The starting design was a 122-residue nanobody against an Hsp20/alpha crystallin family protein from Bacillota. Its CDR1 hydrogen-bonded along a target strand, backbone to backbone, while CDR2 covered a neighboring, partly hydrophobic patch and CDR3 added mostly polar contacts. All structures and binding effects here were computed rather than measured, so read them as predictions.

Target: MTSKFDFFPRPNALVELLRMLDDNAPFRYRRVPVDVHETGQEVVVEADLPGWKKEALSLRLAGRVLHISGTRKVGEQTGQDYFRSERRLSEFNEEVELPATVLDQNIKARLEQGVLVIRLQKAQREEGQEIVIE

Starting nanobody: QVQLVESGGGSAQPGGSLRLSCAVSGSTFIDYTVGWFRQAPGKQRELVARIRVLFEDTNYADSVKGRFTISRDNGWNTVYLQSNSLKPEDSAVYYCNVNIRDAARGVTYDYWGQGTQVTVSS

Predicted starting complex, target first:
């Protein structure tokens, strides 16, 4: 029994996990935060895009994956040297898995206060009412 | 492959109305800009109205403001141009244009319809 406690938990495993998270940190800083939830007949996607204009965005739906992309020029070159630069994202491509099959029609979006909100209608299955029979 | 189906052209009397339709299919992009352009004989093609479908942002030529309305169908990828109070100078071939921005690749695609004639009798 004492041998079990000697193996559990192992400090090397925790250190390796933290090192893996640190190795991915620069990549994570460049991701767009996204929330997804369902409301009645809709799927709602919210993405944080502070400082982005609608004209810089493109949106694509492929199956149950919503692709949110953006490309912009971040500031004119003025010769500035940044000590820390985390806000100057010039491009992104986020692939958002949806929790339900949605229609590719009647999709609504707004971009307000730096938040993109996309509302998608859930698809009705042709057999939705018919499943009740058994 | 993006496909456009235009319809709704024809003849009208002055003061009459026509409704043009542009149905867009074959694209995985759910956001794009649809424009109606027109070209009268001997003149350059000009923008009439434009809508960015997802955000419903609209823009109109000064010559049609208050008379023409661009809108989208809730249930289909169809954009309408409701053209009211028609005048003889509105006579032209009307073209649907679909502009799709692919921000991930940094390119823009343009698709044009074949055009539909609108004729307003004098």
């Amino acid at each position: 029994m004492t041998s079990k406690f000697d193996f559990f938990p192992r400090p090397n495993a925790l250190v390796e996990l933290l090192r893996m998270l640190d190795d991915n940190a620069p990549f994570r800083y460049r991701r767009v935060p996204v929330d997804v939830h369902e409301t009645g007949q809709e799927v709602v996607v919210e993405a944080d895009l502070p400082g982005w204009k609608k004209e810089a965005l493109s949106l694509r739906l492929a199956g149950r994956v919503l692709h949110i992309s953006g490309t912009r020029k971040v500031g004119e070159q003025t010769g500035q040297d940044y000590f820390r630069s985390e806000r100057r994202l010039s491009e992104f491509n986020e692939e958002v898995e949806l929790p339900a099959t949605v229609l590719d029609q009647n999709i609504k979006a707004r971009l307000e206060q730096g938040v993109l909100v996309i509302r998608l209608q859930k698809a009705q299955r042709e057999e939705g009412q018919e499943i009740v029979i058994e | 492959q993006v496909q456009l189906v235009e319809s709704g052209g024809g003849s009208a009397q002055p003061g009459g109305s026509l409704r043009l339709s542009c149905a867009v299919s074959g694209s995985t992009f759910i956001d794009y800009t649809v424009g109606w352009f027109r070209q009268a004989p001997g003149k350059q093609r000009e923008l009439v109205a434009r809508i960015r479908v997802l955000f419903e942002d609209t823009n109109y030529a000064d010559s049609v403001k208050g008379r023409f309305t661009i809108s989208r169908d809730n249930g289909w990828n169809t954009v309408y141009l409701q053209s009211n109070s028609l005048k003889p100078e509105d006579s032209a071939v009307y073209y649907c244009n679909v502009n799709i921005r692919d921000a991930a690749r940094g390119v823009t695609y343009d698709y044009w319809g074949q055009g539909t004639q609108v004729t307003v009798s004098s």

Numbering is sequential along each chain and follows no antibody scheme.

## Candidate 1: F29->Y, D31->N, A104->L

Binder F29 lay against target R60 and D31 against target L59, while A104 only grazed target S58 and S69. In this variant, predicted recognition improved over the starting design, and it became the parent sequence.

Y29 stayed on target R60, N31 hydrogen-bonded to the target backbone at K54 and L57 in place of binder R52, and L104 reached target S69 and N93. An amide can donate hydrogen bonds that aspartate cannot, which may have helped, but the edits came together.

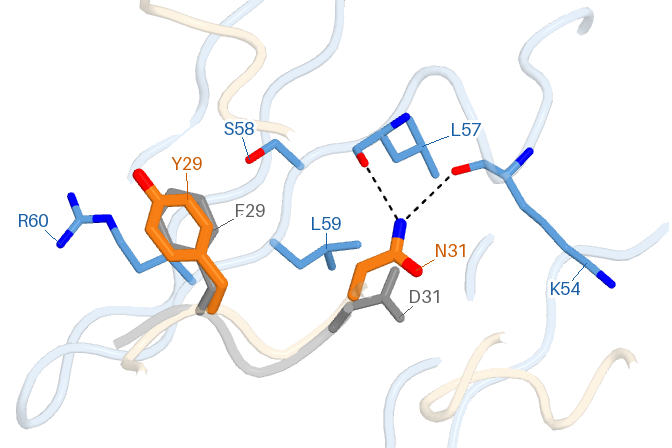
D31->N and F29->Y near target K54, L57, L59 and R60, with old side chains gray, new ones orange and target residues blue. Throughout, dashed lines are the polar contacts of just the one model drawn; the description keeps to bonds found in a majority of the models.

## Candidate 2: T28->K

Binder T28 touched target R60 and shared a backbone hydrogen bond with target L61. Predicted binding trailed that of the parent sequence. K28 kept the side-chain contact but lost the backbone bond. A positive charge beside the target's arginine was probably unfavorable, and threonine generally suits extended backbones better.

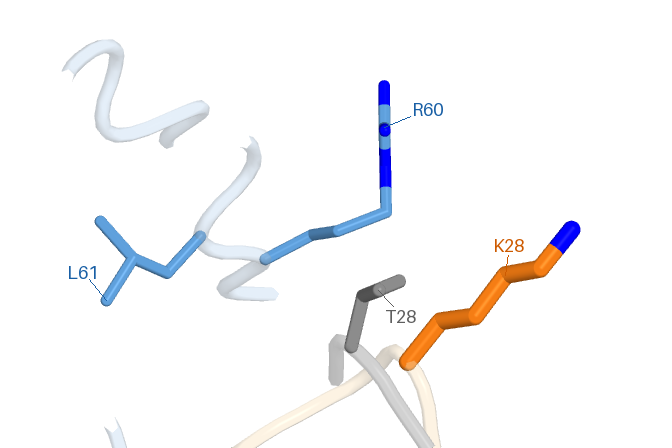
T28->K beside target R60 and L61.

## Candidate 3: T28->K, F55->L

Binder T28 lay along target R60 and L61, and F55 nestled among target K54, A109, R110, L111 and L116. Computed affinity turned out much lower.

L55 touched the same residues, but binder D57 lost its salt bridge to target K54. Since T28->K alone cost less, leucine apparently added to the damage, perhaps by filling the site less fully than the ring.

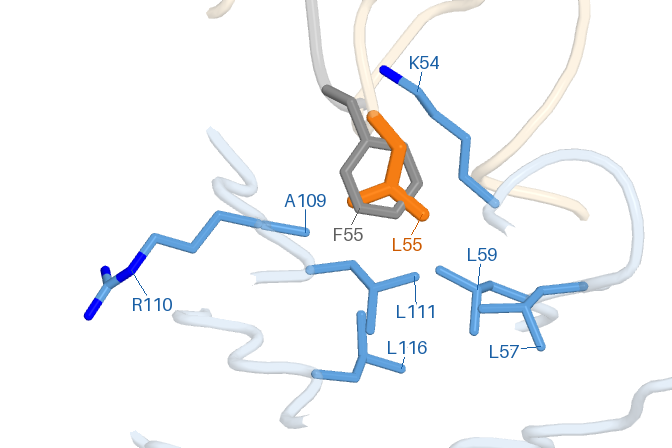
F55->L among target K54, A109, R110, L111 and L116.

## Candidate 4: I30->V

Binder I30 rested against target L59 and I107 and bonded to the L59 backbone. This edit was predicted to hinder binding. V30 kept those contacts, though binder N31 and D57 each lost some contact with target K54. Being one carbon smaller, valine likely fitted the hydrophobic patch more loosely.

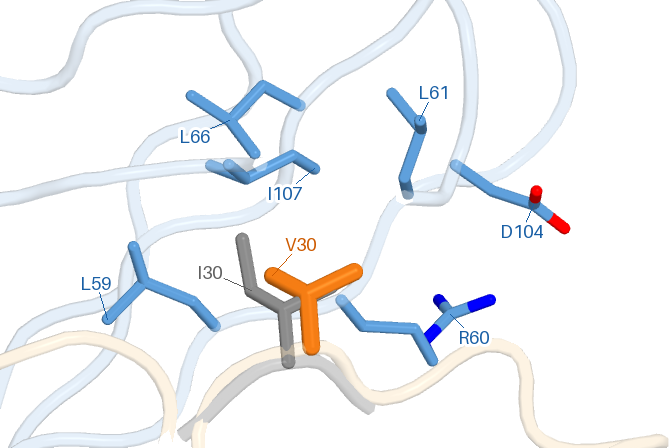
I30->V near target L59, L61, L66 and I107.

## Candidate 5: R52->Q, L104->A

Binder R52 leaned on target E55, and L104 on target S69 and N93. If tested, this pair would be expected to come out about level with the parent sequence, which was retained. Q52 had no lasting contact and A104 only skimmed the surface. Neither larger side chain seemed essential, unless the edits offset each other.

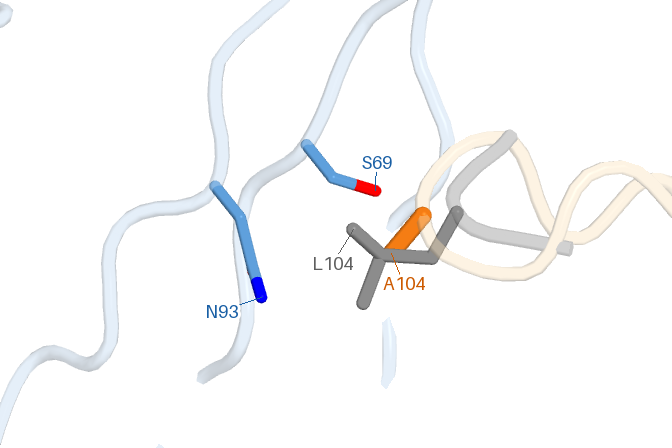
L104->A beside target S69 and N93.

## Candidate 6: T28->Y, L54->E, D57->W

Binder T28 adjoined target R60 and L61, L54 covered target I107 through A109, and D57 formed the salt bridge with target K54. Predicted recognition was far poorer than in the parent sequence.

The variant could not be placed reliably, so its contacts were unknown. Putting a charge on a nonpolar patch and removing a salt bridge were both plausible causes.

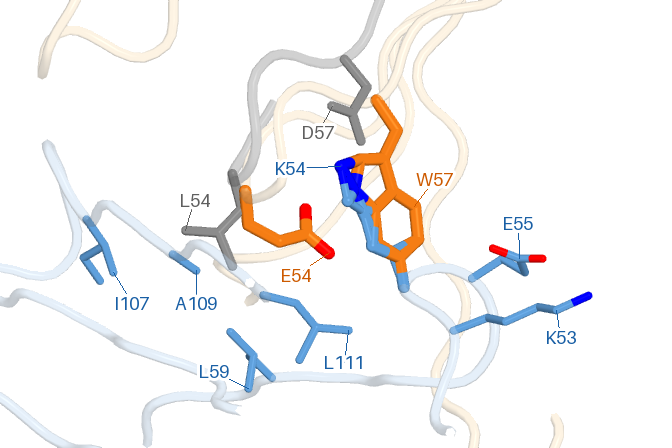
L54->E and D57->W with target K54, L59, I107 and A109.

## Candidate 7: Y29->F

Binder Y29 lay against target R60. Modeled binding after this reversion resembled that of the parent sequence, so tyrosine stayed. F29 made the same contact, suggesting that the hydroxyl mattered little and that the gain in candidate 1 came mainly from elsewhere.

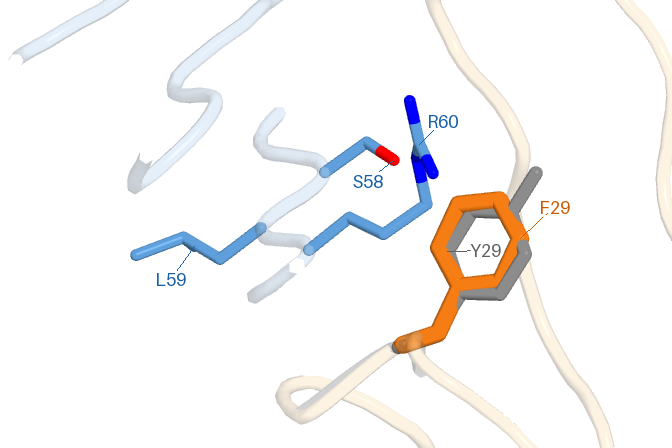
Y29->F beside target S58, L59 and R60.

## Candidate 8: I30->K

Binder I30 sat on the hydrophobic side chains of target L59 and I107. Predicted affinity following this edit was much lower.

K30 kept the backbone pairing and bonded to the backbone of target D104, but no longer rested against target L59. A backbone bond between binder N74 and target N106 also disappeared. The new hydrogen bond probably could not repay the cost of a charge in greasy surroundings.

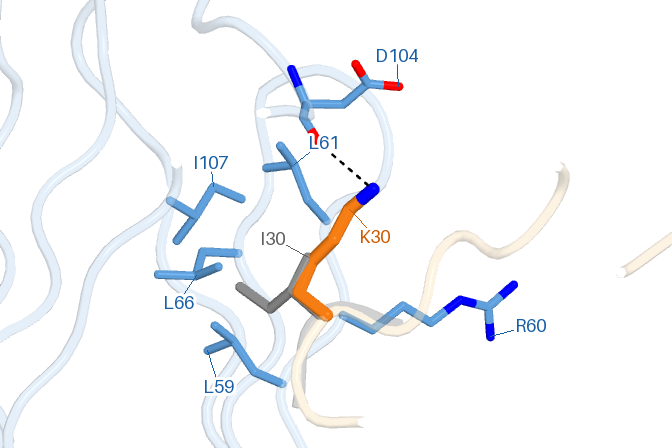
I30->K near target L59, D104 and I107.

## Candidate 9: R105->L

Binder R105, in CDR3, had no consistent contact with the target. The edit was predicted to help binding and joined the parent sequence. L105 had no consistent contact either, so the contacts did not explain the gain. An effect on loop shape or overall charge was possible.

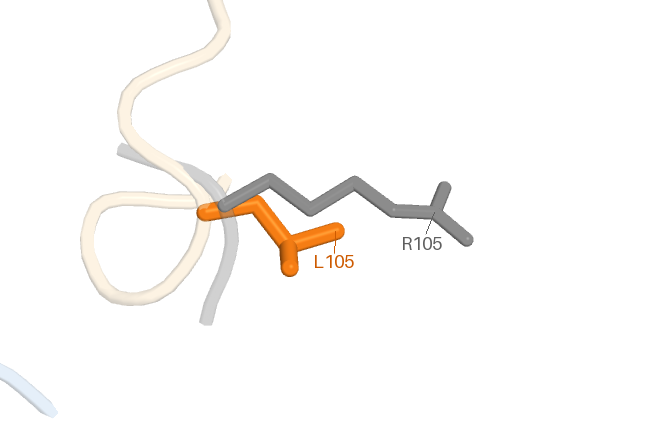
R105->L, with no target residue close enough to be drawn.

## Candidate 10: N31->K, L54->V, L104->R

Binder N31 bonded to the target backbone at K54 and L57, L54 touched target I107 and A109, and L104 touched target N93. The prediction put this variant behind the parent sequence.

All those contacts survived, and K31 and V54 added backbone bonds to target L59 and A109, respectively. However, binder R52 left target E55 and approached target K54. Charge repulsion may have contributed, but no single edit could be blamed.

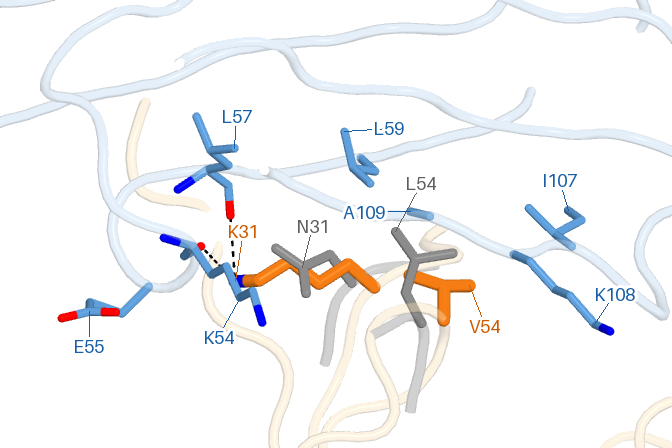
N31->K and L54->V near target K54, L57, L59, I107 and A109.

## Candidate 11: I30->V, R101->S

Binder I30 contacted target L59 and I107, while R101 lightly brushed target E55, A56 and S58. Computed recognition was far poorer than in the parent sequence.

V30 kept its partners, and the S101 backbone bonded to target S58. I30->V alone had cost less on an earlier parent, hinting that R101 mattered more than its light contacts suggested.

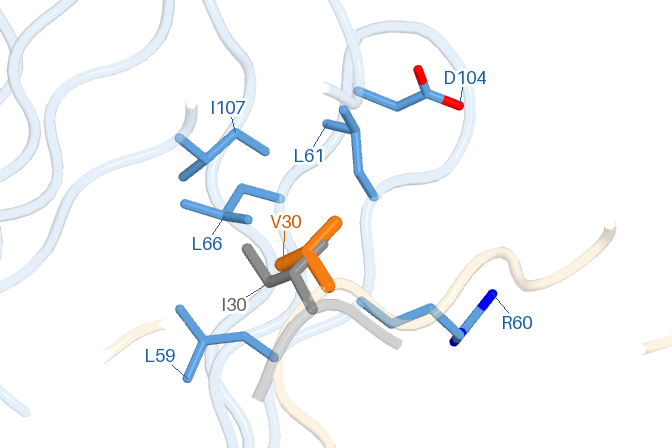
I30->V with target L59, L61, L66 and I107.

## Candidate 12: R52->K, L104->D

Binder R52 rested on target E55, and L104 on target N93. Predicted binding trailed that of the parent sequence by a wide margin.

K52 gained a salt bridge to target E55 and D104 a hydrogen bond to target N93, while binder N31 lost its bond to target K54. Stripping water from the aspartate may have cost more than the new bonds returned, though neither edit was tried alone.

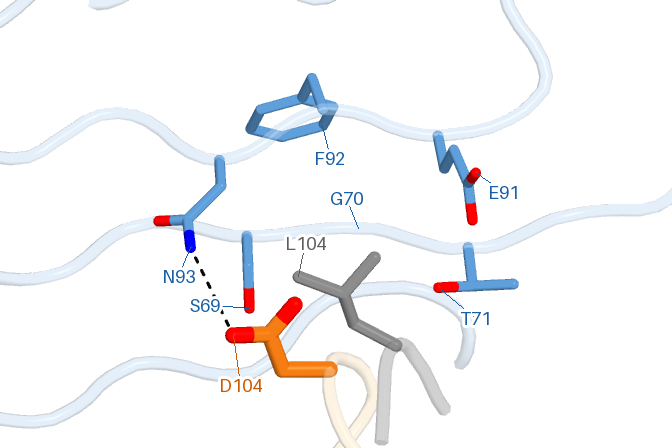
L104->D near target S69, E91 and N93.

## Candidate 13: Y29->A, L104->S

Binder Y29 covered target R60, and L104 met target N93. Modeled affinity turned out much lower. A29 hardly reached the target, and S104 made no lasting contact. Because shortening position 104 had been tolerated in candidate 5, the missing aromatic ring was the likelier cause, although serine could have contributed.

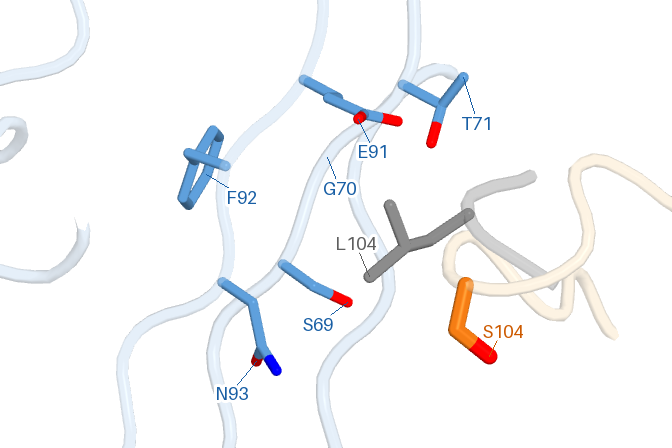
L104->S near target S69, T71 and N93.

## Candidate 14: Y29->R, D57->I, L104->I

Binder Y29 contacted target R60, D57 paired with target K54, and L104 touched target N93. Together, the edits were predicted to hinder binding severely. No dependable binding geometry emerged. Setting arginine against arginine while removing the salt bridge may have spoiled the charge match.

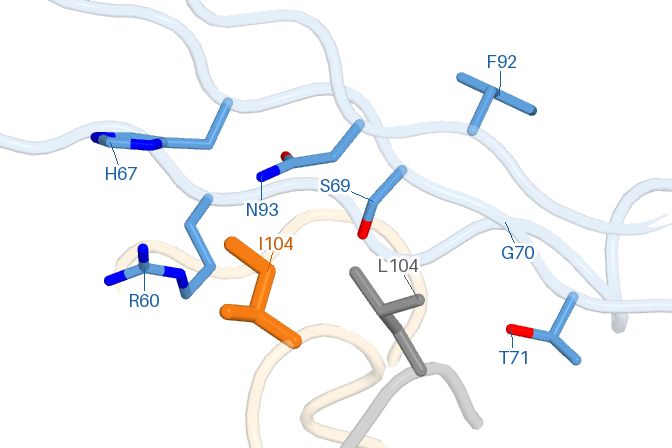
L104->I laid onto the earlier design's pose, near target H67, S69 and N93.

## Candidate 15: F55->Y, D102->R

Binder F55 sat among target K54, A109, R110 and L116, and D102 just reached target S58. If tested, this variant would be expected to fall far behind the parent sequence.

Its placement was too uncertain to assign contacts. A hydroxyl in a largely nonpolar site or the charge reversal in CDR3 could have been responsible.

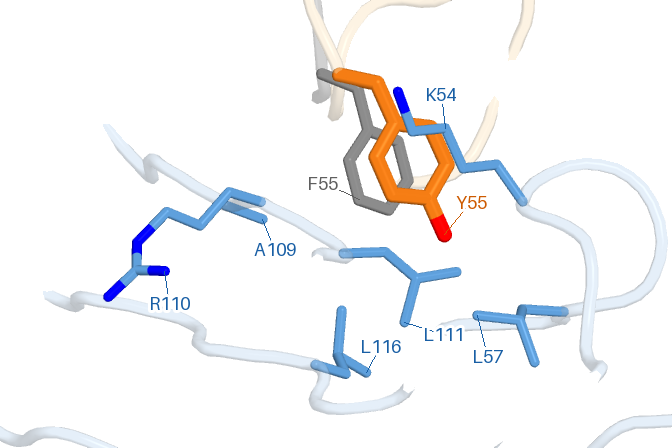
F55->Y laid onto the earlier design's pose, among target K54, A109, R110 and L116.

## Candidate 16: T28->F, L104->A

Binder T28 paired with the backbone of target L61, and L104 lay on target N93. Predicted recognition was much poorer than in the parent sequence.

F28 kept the backbone bond, A104 made only glancing contact, and binder N31 lost its bond to target K54. Candidate 5 had tolerated A104 in a different background, so suspicion fell mainly on the bulky F28.

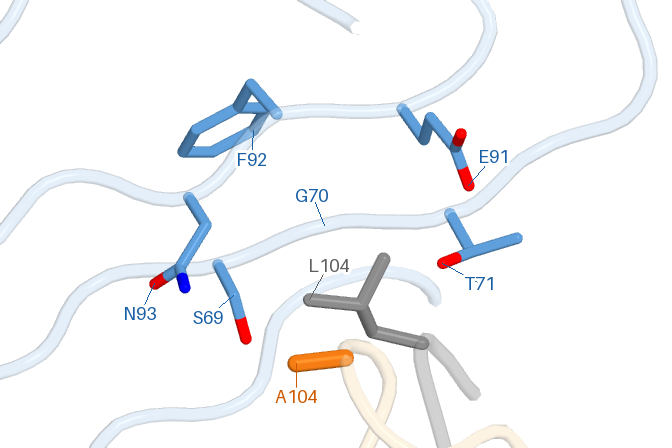
L104->A near target S69, G70 and N93.

## Candidate 17: T28->K

Binder T28, bonded to the backbone of target L61, was changed to lysine again, now with L105 present. Modeled binding fell short of that of the parent sequence. This time the backbone bond survived, so repulsion from target R60 or threonine's strand preference explained the repeated result better than a broken bond did.

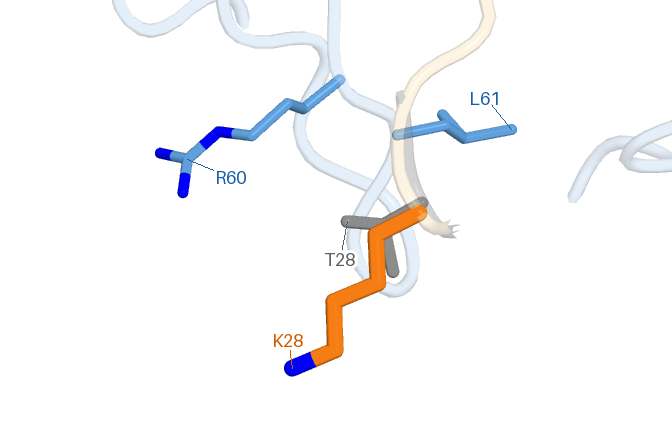
T28->K next to target R60 and L61.

## Candidate 18: T33->L, L54->I

Binder T33 had no regular target contact, while L54 touched target I107 and A109. Predicted affinity turned out higher, and both edits were kept.

I54 held the same partners and added a backbone hydrogen bond with target A109, while L33 stayed off the interface. Beta-branched isoleucine may have favored that backbone geometry, or L33 may have steadied the loops, but their effects were not separated.

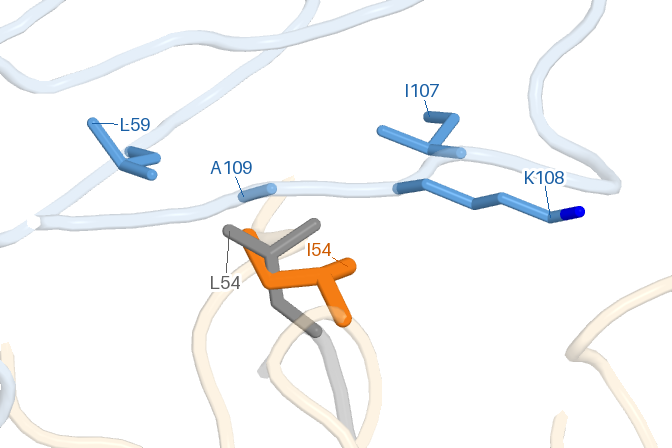
L54->I beside target L59, I107, K108 and A109.

## The resulting design

Candidate 18 was the best overall, with a confidently modeled interface and far better predicted binding than the start. It carried F29->Y, D31->N, T33->L, L54->I, A104->L and R105->L.

Final nanobody: QVQLVESGGGSAQPGGSLRLSCAVSGSTYINYLVGWFRQAPGKQRELVARIRVIFEDTNYADSVKGRFTISRDNGWNTVYLQSNSLKPEDSAVYYCNVNIRDALLGVTYDYWGQGTQVTVSS

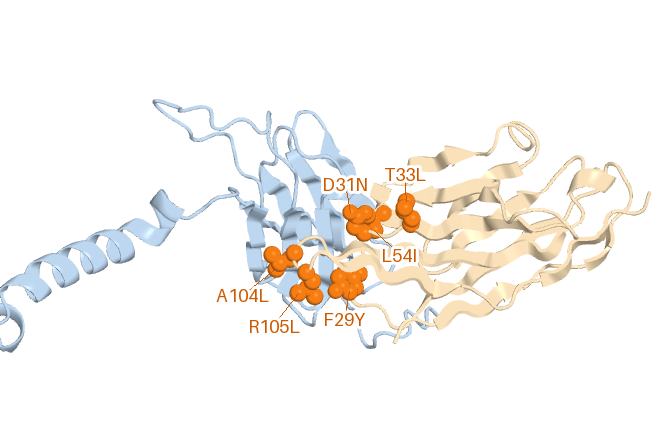
The final complex, with the target pale blue, the binder pale orange and side chains that differ from the start as orange spheres.

The predictions favored a CDR1 paired with the target backbone at L59 and L61. That meant threonine at binder position 28, either phenylalanine or tyrosine at 29 against target R60, isoleucine at 30 against target L59 and I107, and asparagine at 31 bonding to the target backbone.

In CDR2, they favored hydrophobic I54 on target I107 and A109, F55 against target A109 and L116, and acidic D57 opposite target K54. In CDR3, they favored keeping R101 and placing leucine at 105, with weaker support for leucine at 104.

The clearest things to avoid were lysine at binder position 28, a smaller or charged residue at 30, and leucine at 55. Combinations that removed the ring at 29 or the acid at 57 also fared badly, and extra hydrogen bonds or salt bridges did not by themselves ensure stronger predicted binding.